Student: The target is an acylphosphatase from Microbacteriaceae: MKRVHIIVTGTVQGVGFRYATKAEAERLGVTGWVRNVGSDRVEAEVQGDDDRVDEMQRWLQHGPPYAAVERINVGDAAIVDGEERFRILRTE

The starting nanobody, numbered sequentially along its chain, is: QVQLVESGGGLVQPGGSLRLSCAASGFTFSKYNMAWFRQAPGKEREGVSWLSAKGNIETYVDSVKDRFTISRHNANNTVYLQMNMLKPEDTAIYYCAATNKKRWFGRASEFQYWGQGTQVTVSS

This is the structural model for those sequences.
């Protein structure tokens, strides 16, 4: 089990990125959150089995069909005990 | 015969800059995802930055966010790593790597070709 922090930069807002992220996270059985940041970024934290988190991270490289990802920043994050859902958070 | 040859390493003071280059030959450069990995003494080799074959997606680990920039120049078959605001923690051997796998997660095991490495030392 691991948790990662990811920032995706590009044409990633207004293209359904957050909702597609939640759908993919639920399909993979990972928990965490996603939110818009500023005008050109999507920020997420993703937690679950190592292979599932890796798959989620790879999906985030491309996003939904109309997204244009340009840059990704990735790092480790501390495990959150008892997290059972993937949520969309308020824009920052 | 595939070759990846790194250059541009050296000794630099904290806060300084270096630009690493990796010259590639022996394969169709534009079809390969390129990456920089590093290995500090006593540590496992870790990924630093990755650049898609098309050059349109840059990925960075958080520890180098806003300090390092990966780029490629297909006419010269070269990938670069611009390293700014260097810290002692960046001291390592830096390796260039290449993969043409369509499905990859950025792990060292996914990379087919490796350079010999170039030493970067950040010391006051």

Tutor: All structures and binding effects here are computed, not measured.

Student: If Ile57 to Phe and Arg103 to His are the only replacements in the nanobody, does predicted binding stay the same?

Tutor: No, it falls sharply. Ile57, in CDR2, rests on target Val69. Arg103, in CDR3, forms a salt bridge with target Glu55 and lies against the like-charged target Arg58. The candidate has no reliable pose, and either replacement could be responsible.

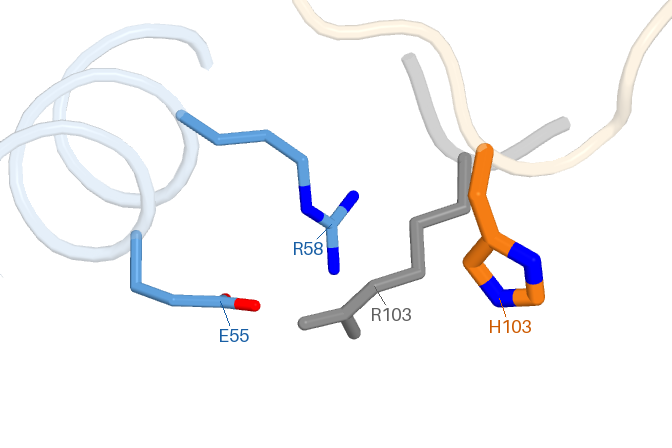
Arg103 to His, overlaid on the parent pose near target Glu55 and Arg58, with the old side chain gray, the new one orange and target residues blue. In every panel, a dashed line is a polar contact in that particular model; the description keeps to bonds found in a majority of the models.

Student: With Thr59 to Phe and Trp104 to Gln, is the predicted binder stronger or weaker?

Tutor: Much weaker. Thr59, in CDR2, sits against target Ile72, while Trp104, in CDR3, only brushes target Arg58. No convincing complex emerges. Phenylalanine may crowd the contact at 59, but this pair cannot establish that.

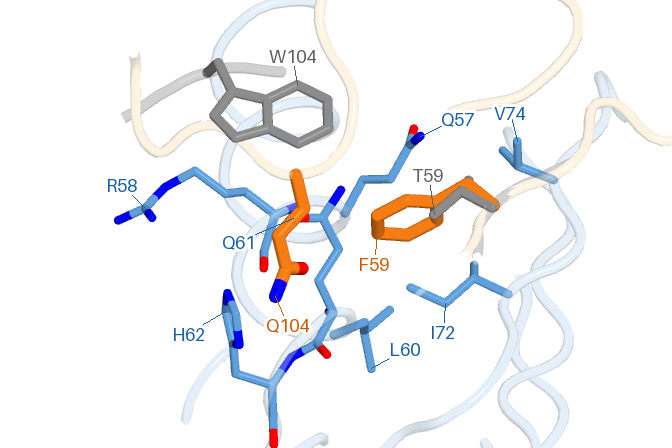
Thr59 to Phe and Trp104 to Gln, overlaid on the parent pose near target Arg58, Gln61 and Ile72.

Student: I'm considering ordering Thr59 to Ser. Is it expected to bind better or worse than the parent sequence?

Tutor: Far worse. Serine keeps the hydroxyl but lacks threonine's methyl group, and it hardly reaches target Ile72. That small nonpolar contact seems to matter.

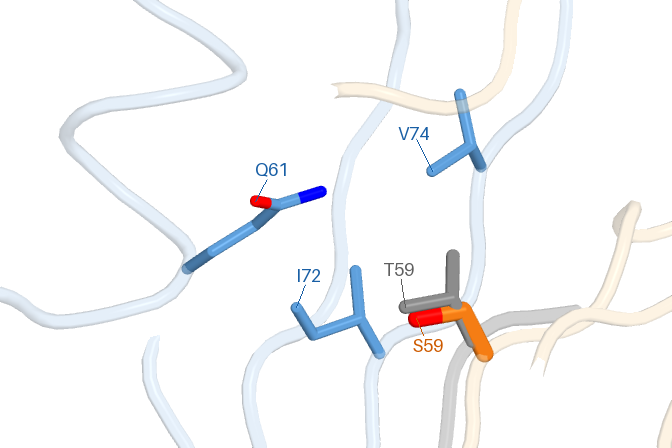
Thr59 to Ser, with target Gln61, Ile72 and Val74.

Student: Should Asn56 to Gly with Gln112 to Asp keep, gain or lose binding?

Tutor: It is likely to gain, and this candidate becomes the parent sequence. Asn56, in CDR2, grazes target Val69 and Glu70, and glycine grazes only Glu70. Position 112, in CDR3, has no lasting target contact before or after. The contacts don't explain the gain. Glycine may ease a loop turn, but neither replacement is tested alone.

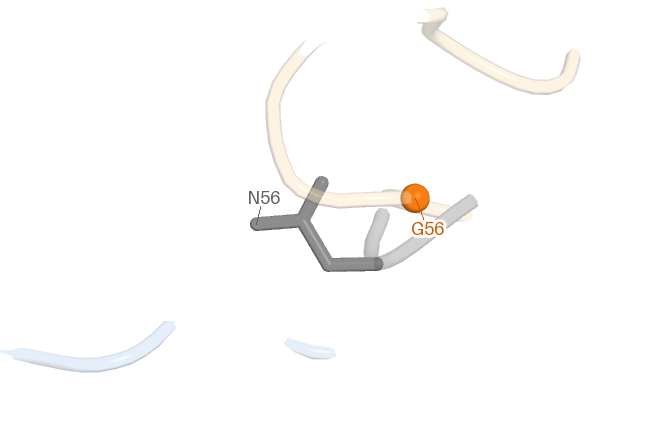
Asn56 to Gly, with no target residue near enough to draw.

Student: Tell me whether Glu58 to Thr with Trp104 to Met leaves predicted binding better or worse.

Tutor: Much worse. The backbone of binder Glu58, in CDR2, hydrogen-bonds to the backbone of target Glu70 and Ile72, pairing with a target strand. Trp104 has just its faint contact with target Arg58. Threonine and methionine together yield no dependable pose, and their effects can't be separated.

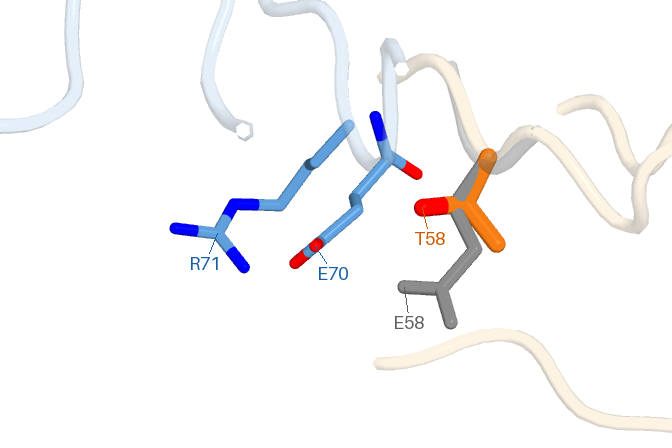
Glu58 to Thr, overlaid on the parent pose beside target Glu70 and Arg71.

Student: If Phe105 to Leu is the only difference from the parent sequence, is predicted binding unchanged?

Tutor: No, it increases, and Leu105 is carried forward. In CDR3, Phe105 lies against Asp54, Glu55 and Arg58 of a target helix. Leucine keeps Asp54 and Arg58 but trades Glu55 for Gln57, so a smaller, nonaromatic side chain may fit this surface better. The gain comes even though binder Lys102 loses a backbone hydrogen bond to target Arg58 and binder Arg107 now sits near the like-charged target Lys2.

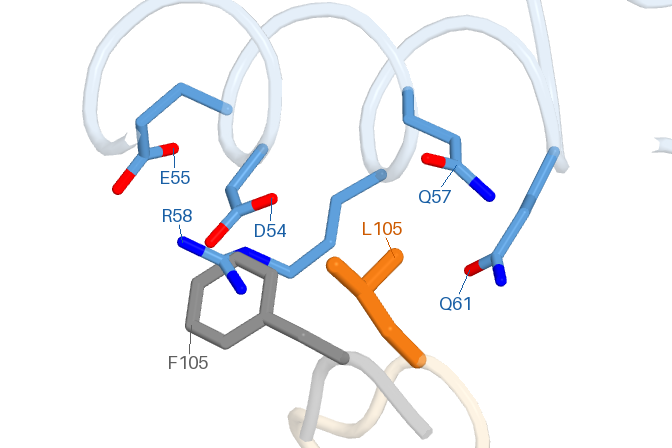
Phe105 to Leu, with target Asp54, Glu55, Gln57, Arg58 and Gln61.

Student: Would you call Gly55 to Asn a stronger or weaker binder in the predictions?

Tutor: Weaker by a wide margin. Binder Gly55, in CDR2, makes no consistent target contact, yet asparagine leaves no credible pose. Contacts don't account for this. Perhaps the loop needs glycine's backbone freedom or has no room for a side chain.

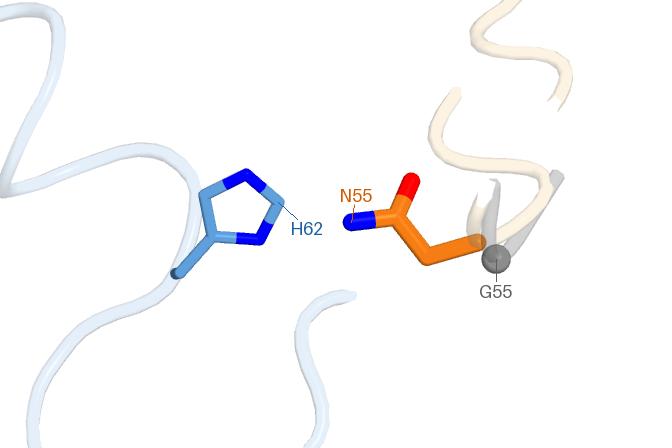
Gly55 to Asn, overlaid on the parent pose near target His62.

Student: Suppose I order Ile57 to Lys with Leu105 to Trp. Is the prediction better or worse?

Tutor: Far worse. In the parent sequence, Ile57 lies on target Val69 and Ile72, and Leu105 on target Asp54, Gln57 and Arg58. The candidate finds no trustworthy placement. Lysine would bring charge to a hydrophobic patch and tryptophan would add bulk against the helix, so either could do harm.

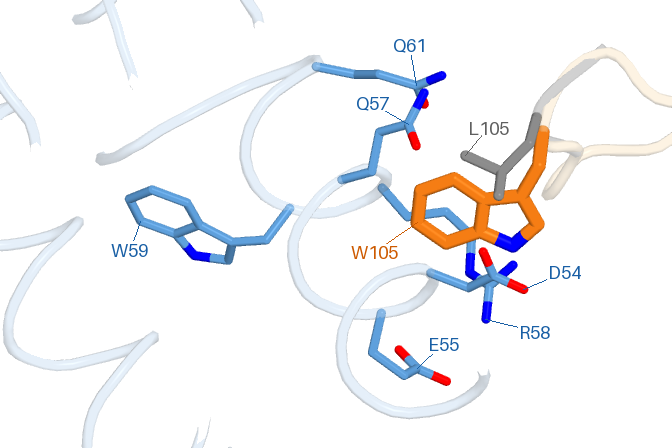
Leu105 to Trp, overlaid on the parent pose near target Asp54, Gln57 and Arg58.

Student: Is Arg103 to Gln with Trp104 to Phe expected to keep, gain or lose binding?

Tutor: To gain it, and both replacements enter the parent sequence. Gln103 gives up the salt bridge with target Glu55 but still leans on target Arg58, now without a competing positive charge. Trp104 only skims target Arg58 and Gln61, whereas Phe104 makes a backbone hydrogen bond to Gln61. Less repulsion, a better seated loop, or both could explain the result.

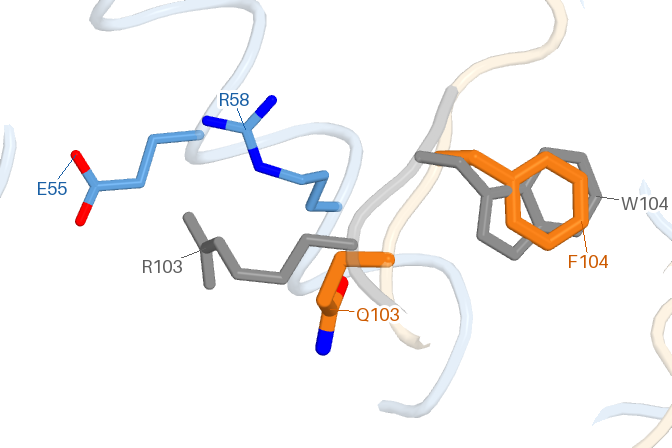
Arg103 to Gln and Trp104 to Phe, with target Glu55 and Arg58.

Student: Tell me whether Arg107 to Asn is computed to bind better or worse.

Tutor: Much worse. Arg107, in CDR3, forms a salt bridge with target Asp54, although it also lies near target Lys2. With the shorter, neutral asparagine, the pose becomes uncertain. The salt bridge appears to be worth more than any repulsion from the lysine costs.

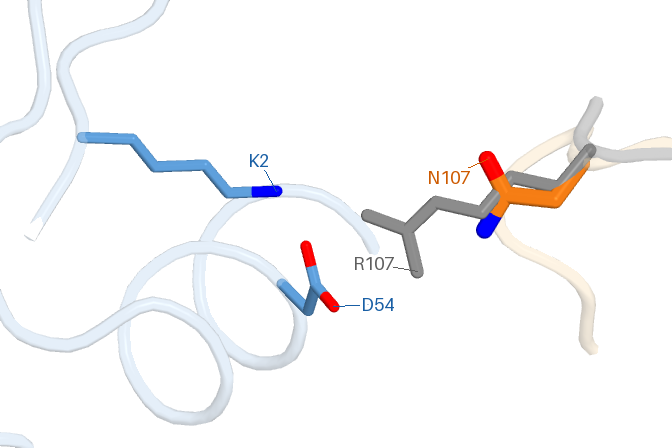
Arg107 to Asn, overlaid on the parent pose near target Lys2 and Asp54.

Student: With Gly56 to Pro and Gln103 to Arg, does predicted binding hold steady?

Tutor: No, it drops steeply. Gly56 is just within reach of target Glu70, and Gln103 rests on target Arg58. Proline restricts the backbone and arginine restores the like charge, and no reliable pose results. Earlier parent sequences do dock with Arg103, which makes proline the likelier cause, though it isn't isolated.

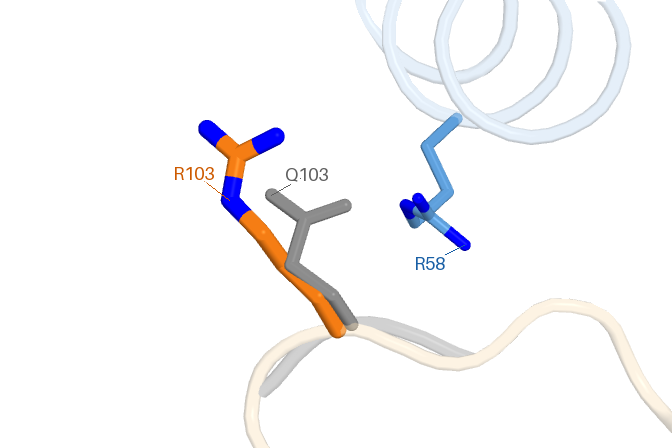
Gln103 to Arg, overlaid on the parent pose beside target Arg58.

Student: Does Thr59 to Gly make a stronger or weaker predicted binder?

Tutor: Weaker. Glycine, like serine, keeps only a glancing contact with target Ile72, again suggesting that threonine's packing is useful. The drop is milder than with serine, but the parent sequences differ, so the two aren't directly comparable.

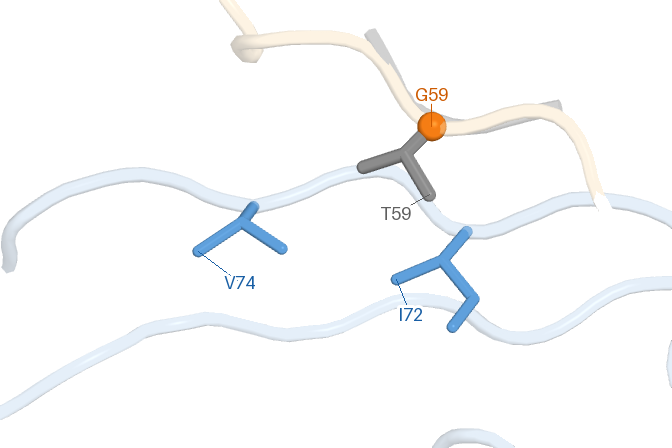
Thr59 to Gly, with target Ile72 and Val74.

Student: Before I order Glu58 to Asp, is it expected to bind better or worse?

Tutor: Far worse. The charge is the same, and the hydrogen bonds from Glu58 to target Glu70 and Ile72 use only backbone atoms, yet the candidate has no dependable pose. The contacts alone don't explain it. Aspartate generally suits strands less well than glutamate, so it may unsettle the pairing.

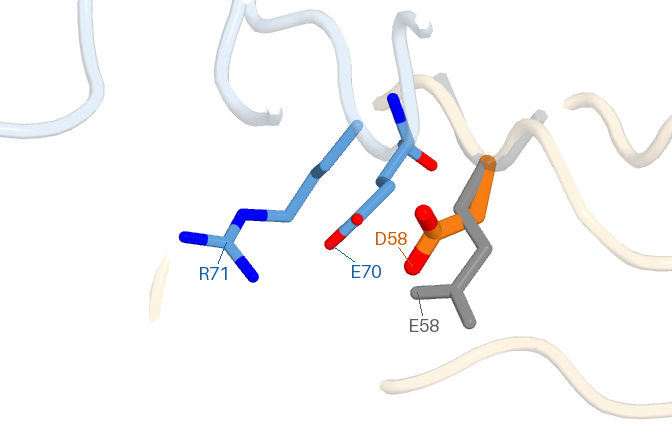
Glu58 to Asp, overlaid on the parent pose beside target Glu70 and Arg71.

Student: Is Ile57 to Leu with Arg107 to Tyr likely to keep, gain or lose binding?

Tutor: It is predicted to lose a great deal, and the nanobody docks differently. Ile57's contacts with target Val69 and Ile72 give way to Leu57 lying on target Gly14, Val15 and Tyr66, with a backbone hydrogen bond to Tyr66. Tyr107 meets target Pro65 instead of pairing with Asp54. Losing that salt bridge fits the Asn107 result, but leucine may contribute too.

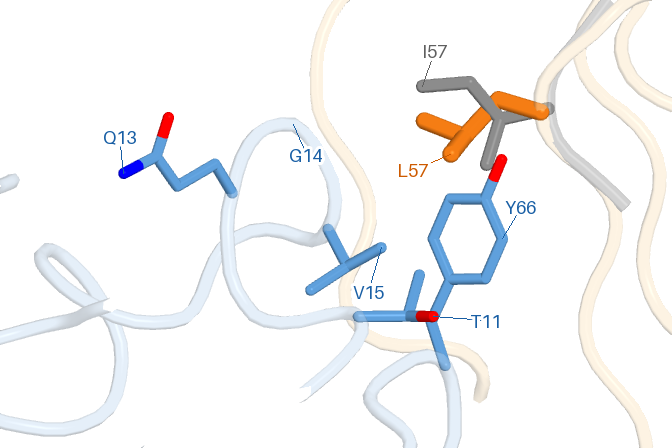
Ile57 to Leu, with the parent binder overlaid on the candidate's pose, near target Gly14, Val15 and Tyr66.

Student: Tell me whether Ile57 to Leu with Phe104 to Tyr leaves modelled binding better or worse.

Tutor: Much worse. Leucine moves the branch point of the side chain that covers target Val69 and Ile72. Tyrosine adds a hydroxyl to the residue whose backbone bonds to target Gln61. Both look mild, yet no convincing pose remains, and the cause could be either.

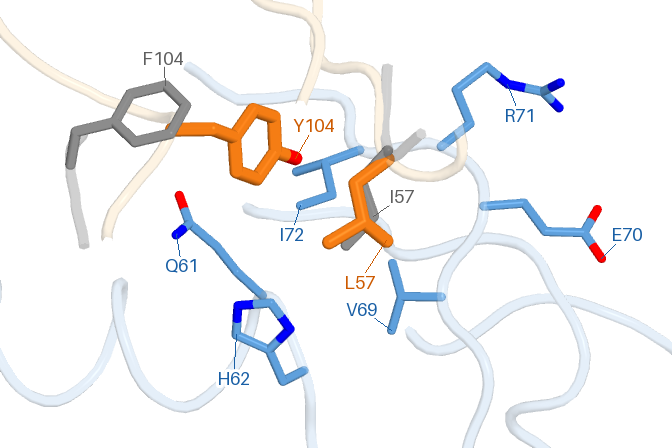
Ile57 to Leu and Phe104 to Tyr, overlaid on the parent pose near target Gln61, Val69 and Ile72.

Student: If Gly56 to Arg and Ile57 to Gln are the only differences, does predicted binding stay the same?

Tutor: No, it decreases greatly. Gly56 lightly touches target Glu70, which might seem to invite an arginine, but the candidate has no credible placement. Arginine may strain the loop, or polar glutamine may be a poor substitute for isoleucine against target Val69 and Ile72.

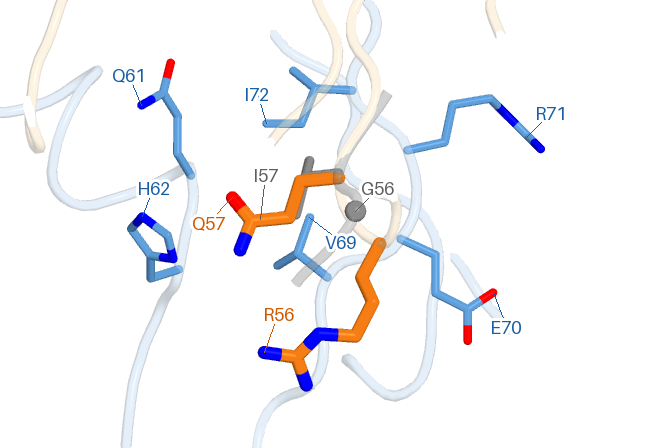
Gly56 to Arg and Ile57 to Gln, overlaid on the parent pose near target Val69, Glu70 and Ile72.

Student: Which design comes out best overall?

Tutor: The one carrying Asn56 to Gly, Arg103 to Gln, Trp104 to Phe, Phe105 to Leu and Gln112 to Asp. It is predicted to bind far better than the start, with a confidently modelled interface. Its sequence is: QVQLVESGGGLVQPGGSLRLSCAASGFTFSKYNMAWFRQAPGKEREGVSWLSAKGGIETYVDSVKDRFTISRHNANNTVYLQMNMLKPEDTAIYYCAATNKKQFLGRASEFDYWGQGTQVTVSS

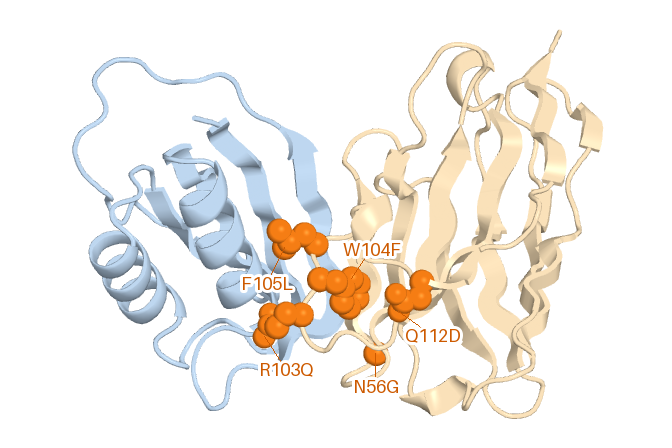
The whole final complex, with the target pale blue, the binder pale orange and side chains that differ from the start as orange spheres.

Student: What does this target want from a binder?

Tutor: The predictions favor a binder that pairs with one target strand and leans on a nearby helix. Along the strand, binder Glu58, Tyr60 and Asp62 make backbone hydrogen bonds with target Glu70, Ile72 and Val74. Binder Ile57 and Thr59 cover target Val69 and Ile72, while binder Trp50, Tyr60 and Lys65 meet target Val74, Arg71 and Asn73, respectively.

At the helix, they favor a medium-sized hydrophobic residue at binder position 105 and Arg107 to pair with target Asp54. Neutral Gln103 against target Arg58 and Phe104 by target Gln61 are favored as a pair.

They argue against shrinking binder Thr59, shortening binder Glu58, replacing binder Gly55 with asparagine or giving up the salt bridge from Arg107. Every candidate that replaces Ile57 or Gly56 also fares poorly, though always with a second replacement, so keeping those two is the cautious choice.